Side-chain swaps in a minibinder against a Bhargavaea MORN repeat variant

The target was a MORN repeat variant from Bhargavaea, possibly a single domain of that protein.

Target sequence: MKMKSNELDLAYVLNNGENLENLEENWQDDLVLKPMEGSGGPTPFTGLAYELGEDGQTVLYYGTYEDGLPHGISVFIHPNGQIKNKATIFHGTGHGWSRQWNQQGRLVFLGEYIHGVSVRFREWDEAGNLKDEKTGPSETERAIIEQRMLAAKKNWPDEADGLSYDFLESKGWPAK

Starting binder sequence: MIVEDAEILRVFPRIDVSDLPPDEPVIALLDFEVDGIRYQKLKEVPASVARSSSKRAKRVKGLSV

Structure prediction before any mutation:
Amino acid sequence: MKMKSNELDLAYVLNNGENLENLEENWQDDLVLKPMEGSGGPTPFTGLAYELGEDGQTVLYYGTYEDGLPHGISVFIHPNGQIKNKATIFHGTGHGWSRQWNQQGRLVFLGEYIHGVSVRFREWDEAGNLKDEKTGPSETERAIIEQRMLAAKKNWPDEADGLSYDFLESKGWPAK
Amino acid sequence: MIVEDAEILRVFPRIDVSDLPPDEPVIALLDFEVDGIRYQKLKEVPASVARSSSKRAKRVKGLSV
Repeated sequence: MKMKSNELDLAYVLNNGENLENLEENWQDDLVLKPMEGSGGPTPFTGLAYELGEDGQTVLYYGTYEDGLPHGISVFIHPNGQIKNKATIFHGTGHGWSRQWNQQGRLVFLGEYIHGVSVRFREWDEAGNLKDEKTGPSETERAIIEQRMLAAKKNWPDEADGLSYDFLESKGWPAK
Repeated sequence: MIVEDAEILRVFPRIDVSDLPPDEPVIALLDFEVDGIRYQKLKEVPASVARSSSKRAKRVKGLSV
């Protein structure tokens, strides 16, 4: 079976992304670095990157990075080619929708994260029955989100005009 | 802040970790819980953590902040 949902995206990924094998990842803060020749040393990577399996051909992961941190989309792929997880990341933490599929391609998890904090989710069993649900954040979770939003505005002012306490009143659940 | 106890809820390593040494560092997307709060973060963990199911894990580096 081919990778039906990502076939064009994988060709683009391979043609336009960097193989993570060619980047450095041993920085203390989990940074992905572009190697540099000369006296400057390695610098934080910005762009699209991917990871191959041991066969050197199967894409197991691809994602976007900004200043060395995962930022944008991160996609994890089962060895059989089915998508395992799609997540939206803001400088290393979940920020947006995250979806998980089993090896048969059935959605088993759909969740929303704001600055890394879970604010709502649905989980299904393998038969497709809803087994758990969270519809909104607690007051403690809201406080953590607010603290992280303020830190993000300080560190990335052009990108931190994101979700606020209004996320409980956001649009409904997205399509599966 | 570094937390000594976190429950790993879901883990998505970037590579196949089934045959790696347990201390081998790998990057994974983690869904985890600390003090009743669920988080998602992409971070480096030992391969033993990346293979774990929803069981208590050792200290998780880079938690919060």

All structures, and all judgments of whether a swap strengthened, weakened or maintained binding, were computed rather than measured.

The first mutant combined the binder swaps P13->W, R14->W and L29->N. P13 had grazed target F76, and L29 had rested against it. R14 had lain against target L20 and Y61, formed salt bridges with E25 and E51, and hydrogen-bonded to Y65. The swaps were predicted to diminish binding sharply, so the starting sequence remained the working design. The binder shifted, with W13 on target F76, W14 on K84 and N29 hydrogen-bonded to N85, while binder F12 lost F76 and K84. Removing the arginine from its acidic partners probably contributed, although no swap was tested alone.

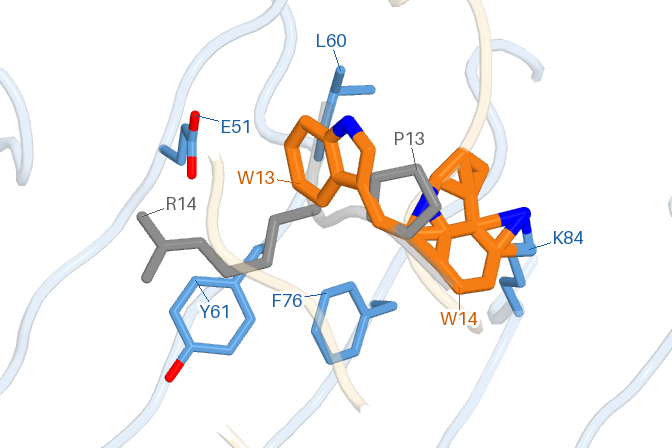
R14->W and P13->W near target E51, Y61, F76 and K84, with the old binder overlaid on the new pose, old side chains gray, new ones orange and target residues blue. The close-ups each come from a single predicted structure, whose polar contacts are dashed; the text counts only contacts that most of the models share.

The next mutant carried F12->D and S64->R. Binder F12 had packed against target F76, K84, N85 and Q100, whereas S64 had made no lasting contact. A large drop in binding was predicted, and no reliable bound arrangement emerged. Trading a broad aromatic ring for a small charged group may have removed packing that this version of the binder depended on.

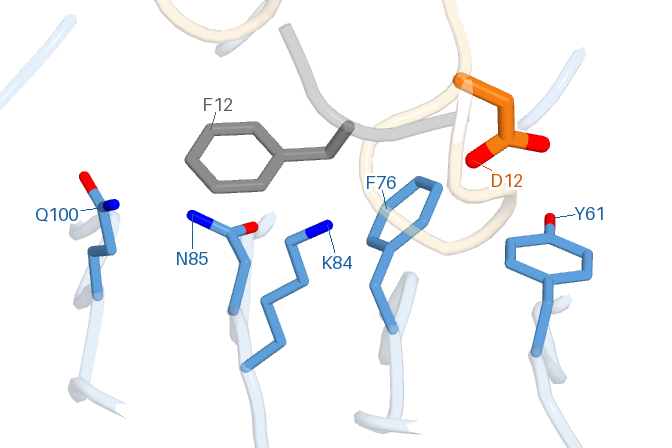
F12->D near target F76, K84, N85 and Q100, overlaid on the earlier pose.

S64->R was then paired with I37->V, at a binder strand position that had touched E141 and I144 on a target helix. This pair was predicted to diminish binding. V37 kept both neighbors, and R64 formed a salt bridge with target D30 and a hydrogen bond to the Q28 backbone. Binder Q40 stopped packing on target G94, but the contacts offered no clear explanation for the decline.

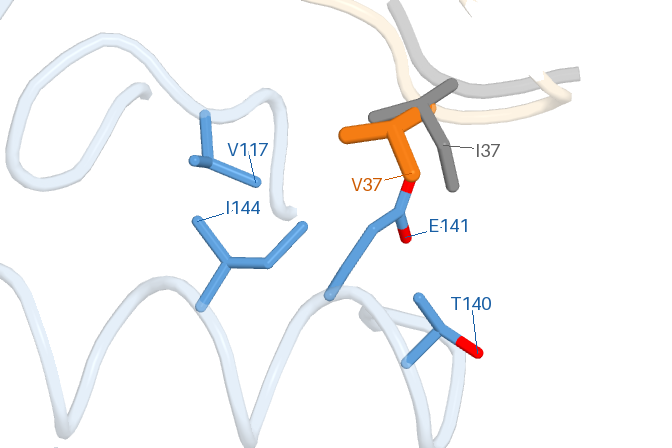
I37->V beside target V117, T140, E141 and I144.

R10->M, R38->T and K43->E followed. Binder R10 had lain on target F109 and formed a salt bridge with E123. R38 had paired its backbone with target S118 and packed on F121, and K43 had only brushed D30. Together the swaps were predicted to diminish binding severely, leaving the binder without a dependable placement. All three removed positive charge, which plausibly suited the acidic target surface poorly.

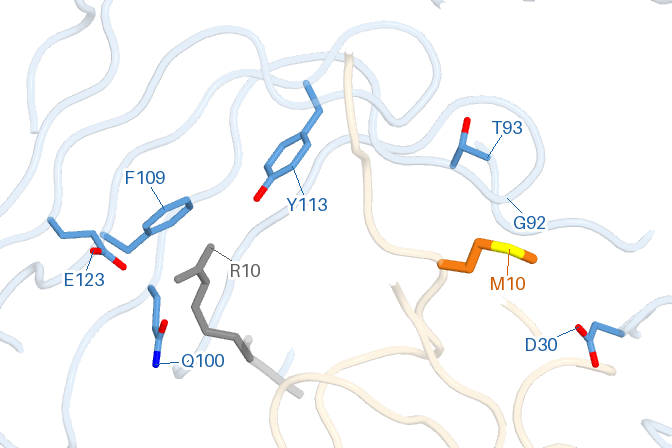
R10->M near target Q100, F109 and E123, overlaid on the earlier pose.

Another mutant introduced F12->Q and R14->Q, replacing the binder's ring against target F76 and its arginine between E25 and E51. Predicted binding fell steeply, and the complex could not be modelled with confidence. Glutamine can form hydrogen bonds but has neither an aromatic face nor a charge, so either substitution could have been responsible.

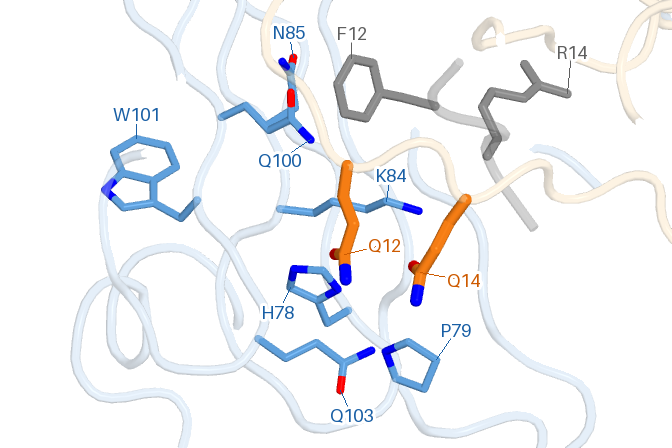
R14->Q and F12->Q near target H78, K84, N85 and Q100, overlaid on the earlier pose.

The same two binder positions were changed by F12->D and R14->M, together with K43->R at the marginal contact with target D30. This combination was predicted to diminish binding greatly and gave no trustworthy pose. Methionine preserved much of arginine's length, but it could not have supplied the salt bridges to target E25 and E51, a likely part of the cost.

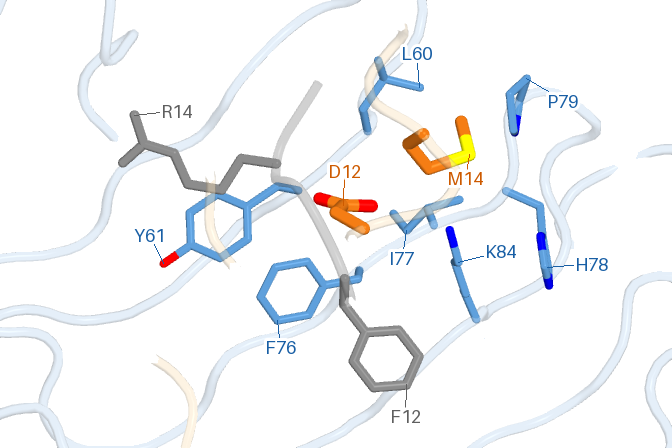
R14->M and F12->D near target Y61, F76 and K84, overlaid on the earlier pose.

R14->H was tested with L42->H. Binder L42, on the strand running along the target, had touched P70 and shared a backbone hydrogen bond with G92. The prediction was a major loss of binding, with the binder's position uncertain. Histidine is shorter than arginine and mostly neutral, so it probably served the target's glutamates poorly, and at position 42 it placed a polar ring beside nonpolar residues.

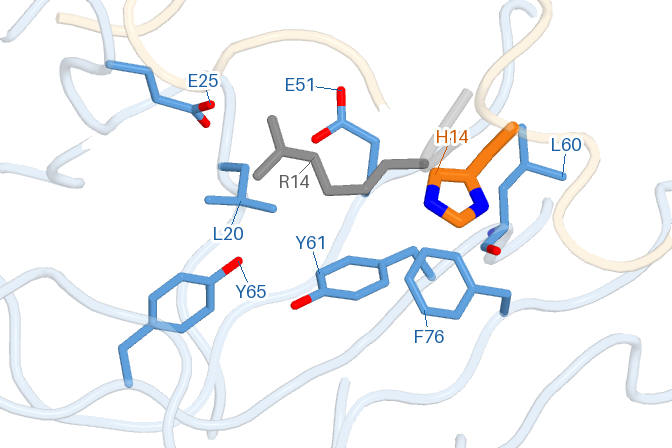
R14->H near target L20, E25, E51, Y61 and Y65, overlaid on the earlier pose.

The following mutant made two conservative binder swaps, I37->V at the contact with target E141 and I144, and L42->I beside target P70. Predicted binding was essentially unchanged, and the working design was kept. V37 retained its contacts, I42 additionally reached target I89, and binder K43 formed a salt bridge with D30. Both positions appeared to tolerate a similar hydrophobic side chain, at least in combination.

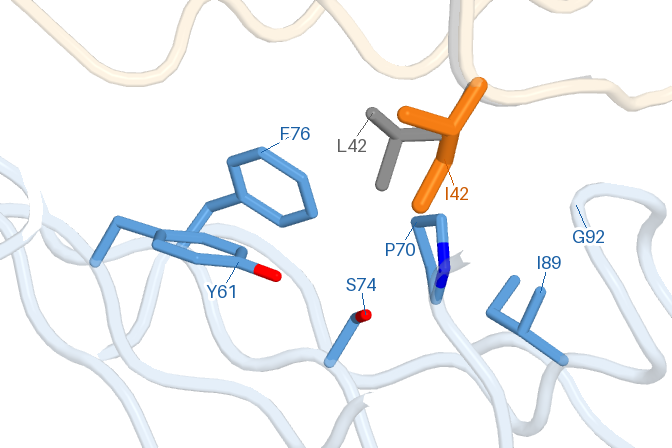
L42->I among target P70, S74, F76, I89 and G92.

I15->V and L29->K came next. Binder I15, in a loop, had leaned on target E51, and L29, in a strand, on F76. These swaps were predicted to diminish binding drastically, and no convincing complex was obtained. Placing a charged lysine against the hydrophobic surface around F76 seemed the likelier cause, though the shorter valine could not be excluded.

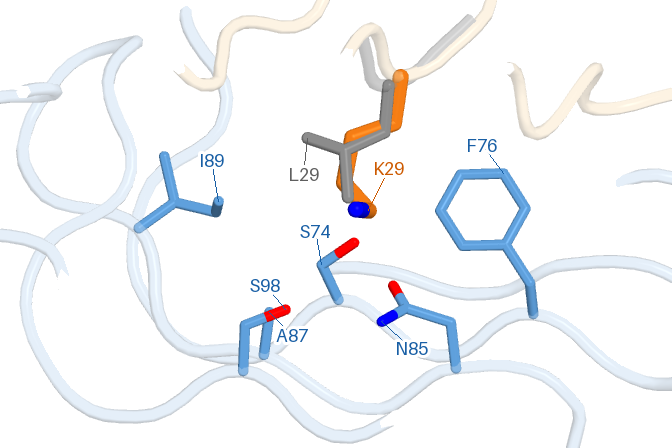
L29->K near target F76, N85, A87 and I89.

F12->D was next combined with E44->S. Besides the ring on target F76, this removed a binder carboxylate that had sat close to the like charge of target D30. Binding was predicted to be much weaker, again without a well-defined pose. Every mutant carrying D12 had so far behaved this way, which suggested that the starting interface relied on F12 and that any relief of repulsion at position 44 could not compensate.

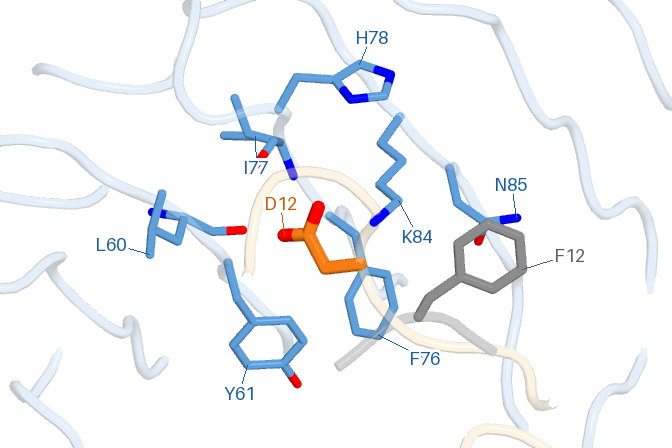
F12->D near target Y61, F76, K84 and N85, overlaid on the earlier pose.

A further mutant carried I15->R, L42->F and K43->L, at binder positions that had touched target E51, P70 and, faintly, D30. It was predicted to boost binding and became the working design. F42 kept the P70 contact and the backbone bond to G92 while spreading onto target S74, F76 and I89. R15 lay against E51, although binder R14 lost its salt bridge to that residue, and L43 made no persistent contact. Elsewhere, binder L29 reached I89 and R38 gained a salt bridge with E123. Fuller coverage of the hydrophobic patch by phenylalanine was a plausible reason for the gain, but its share was not isolated.

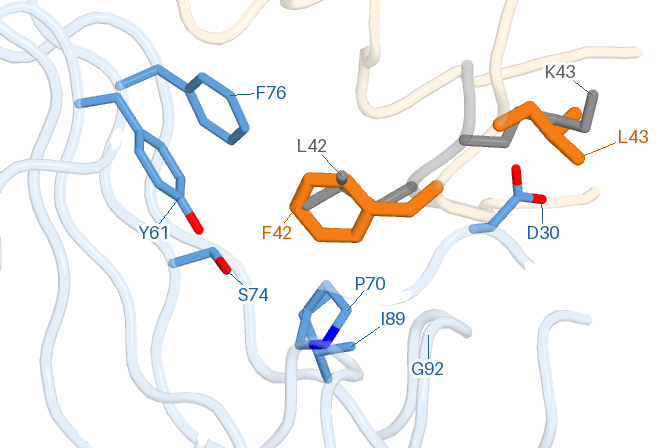
L42->F and K43->L near target D30, P70, S74, F76 and I89.

On this background, E44->S and S64->R were made together. Binder E44 had rested on target W27, close to the negative charge of D30, and S64 had been free of steady contacts. The pair was predicted to boost binding further and was carried into the working design. S44 hydrogen-bonded to target D30 and the W27 backbone. R64 formed a salt bridge with D30 and hydrogen bonds to the backbone of W27 and Q28, while binder I27 settled against E25 and D30. Each swap had appeared earlier in a less favorable mutant with other partners. They may have cooperated here, one removing a repelling carboxylate and the other supplying a complementary charge.

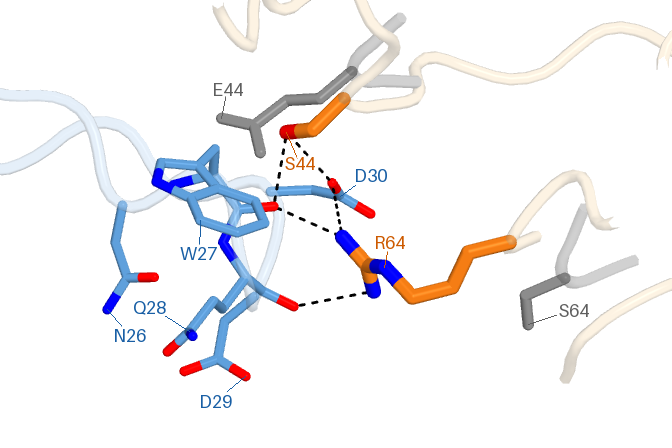
E44->S and S64->R beside target W27, Q28 and D30.

The next swaps were R38->K and F42->A. Binder R38 had engaged target S118 and F121, and F42 had covered P70, S74, F76 and I89. The mutant was predicted to diminish binding and was not retained. K38 preserved both of those contacts, whereas A42 kept only P70 and the backbone bond to G92. The lost packing was the more evident explanation, consistent with a benefit from a large ring at position 42.

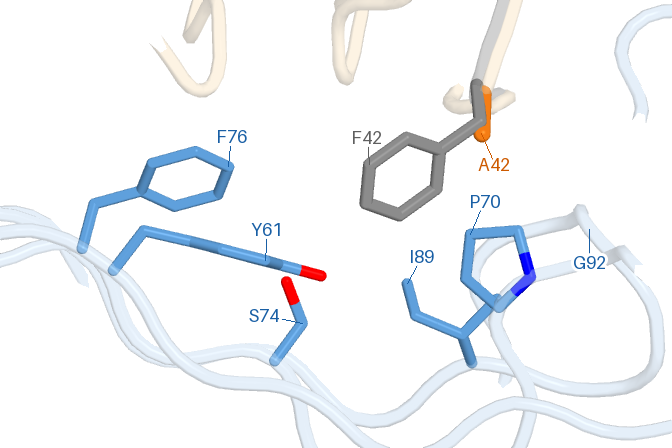
F42->A among target P70, S74, F76 and I89.

F12->D was then introduced with E4->D and S54->E. Binder F12 still lay against target F76, K84, N85 and Q100, while the other two positions were in loops with no stable target contact. Binding was predicted to stay about level, and the working design stood. D12 touched F76, formed a salt bridge with K84 and hydrogen-bonded to N85. Binder R10 moved from F109 and E123 to Q100, and R38 moved from F121 to F109 and Y113. The contacts acquired since the starting design may have held the binder in place well enough for aspartate to find polar partners.

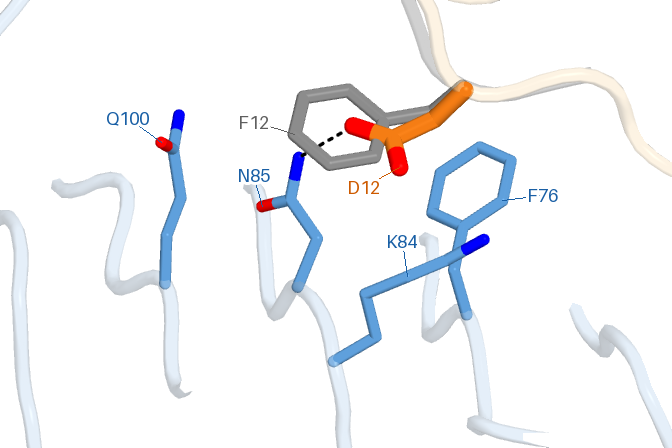
F12->D beside target F76, K84, N85 and Q100.

F12->D was also paired with K58->V, in a binder loop that had not engaged the target. The model again indicated no appreciable change in binding, and the swaps were not adopted. D12 made the same contacts, with the same rearrangement of binder R10 and R38. The repeat supported the inference that tolerance of D12 came from the updated background rather than from the accompanying loop swaps.

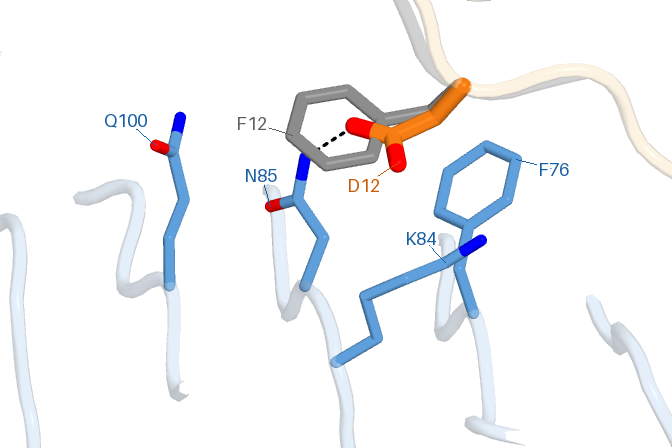
F12->D among target F76, K84, N85 and Q100.

D31->V, Q40->Y and L43->R were tested together. Binder D31 and L43 had only skimmed target Y113 and D30, respectively. Q40 had paired its backbone with target G94 and G116, packed on G94 and Y113, and hydrogen-bonded to S98. These swaps were predicted to diminish binding substantially. Y40 nevertheless kept those contacts and added N85 and A87, R43 formed a salt bridge with D30, and V31 remained peripheral. Binder F42 lost S74, but the contacts did not account for so large a decline. Crowding by the bulkier tyrosine was one possibility.

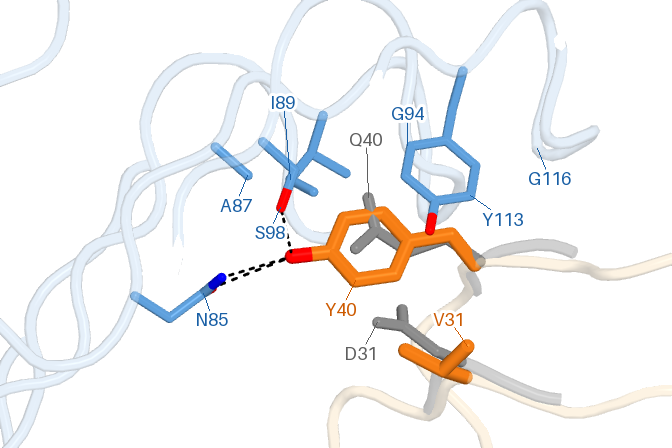
Q40->Y and D31->V near target N85, A87, G94, S98 and Y113.

The best design overall carried I15->R, L42->F, K43->L, E44->S and S64->R. It was predicted to bind better than the starting design, with a confidently modelled interface.

Final binder sequence: MIVEDAEILRVFPRRDVSDLPPDEPVIALLDFEVDGIRYQKFLSVPASVARSSSKRAKRVKGLRV

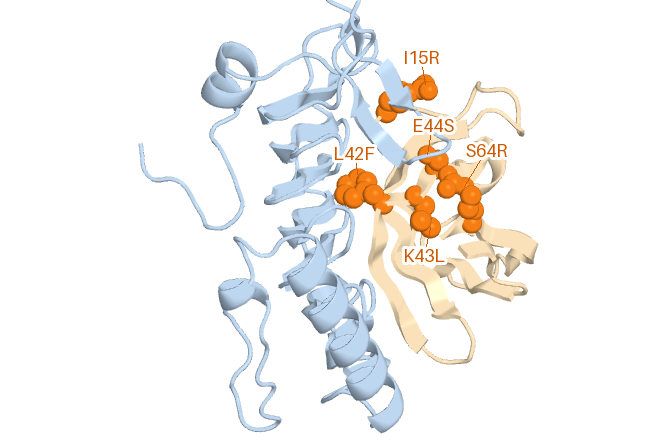
The whole final complex, with the target pale blue, the binder pale orange and side chains that differ from the start shown as orange spheres.

For this target, the predictions favored a binder strand whose residues 38, 40 and 42 made backbone hydrogen bonds to target S118, G94, G116 and G92. Along it they favored glutamine at 40 and phenylalanine at 42, covering target P70, S74, F76 and I89, with leucine at 29 also against F76. Arginine was preferred at binder position 14, near target E25 and E51, and the best design also held arginines at 10, 15 and 38. Near target W27, Q28 and D30, the preferred pairing was a small polar serine at 44 with arginine at 64. Phenylalanine was the safer choice at binder position 12, since aspartate was tolerated only after the interface had gained contacts elsewhere.

The predictions disfavored mutants that replaced binder R14, stripped several positive charges, made position 29 polar, put alanine or histidine at 42, or put tyrosine at 40. Because every mutant combined swaps, these preferences for individual positions remained inferences.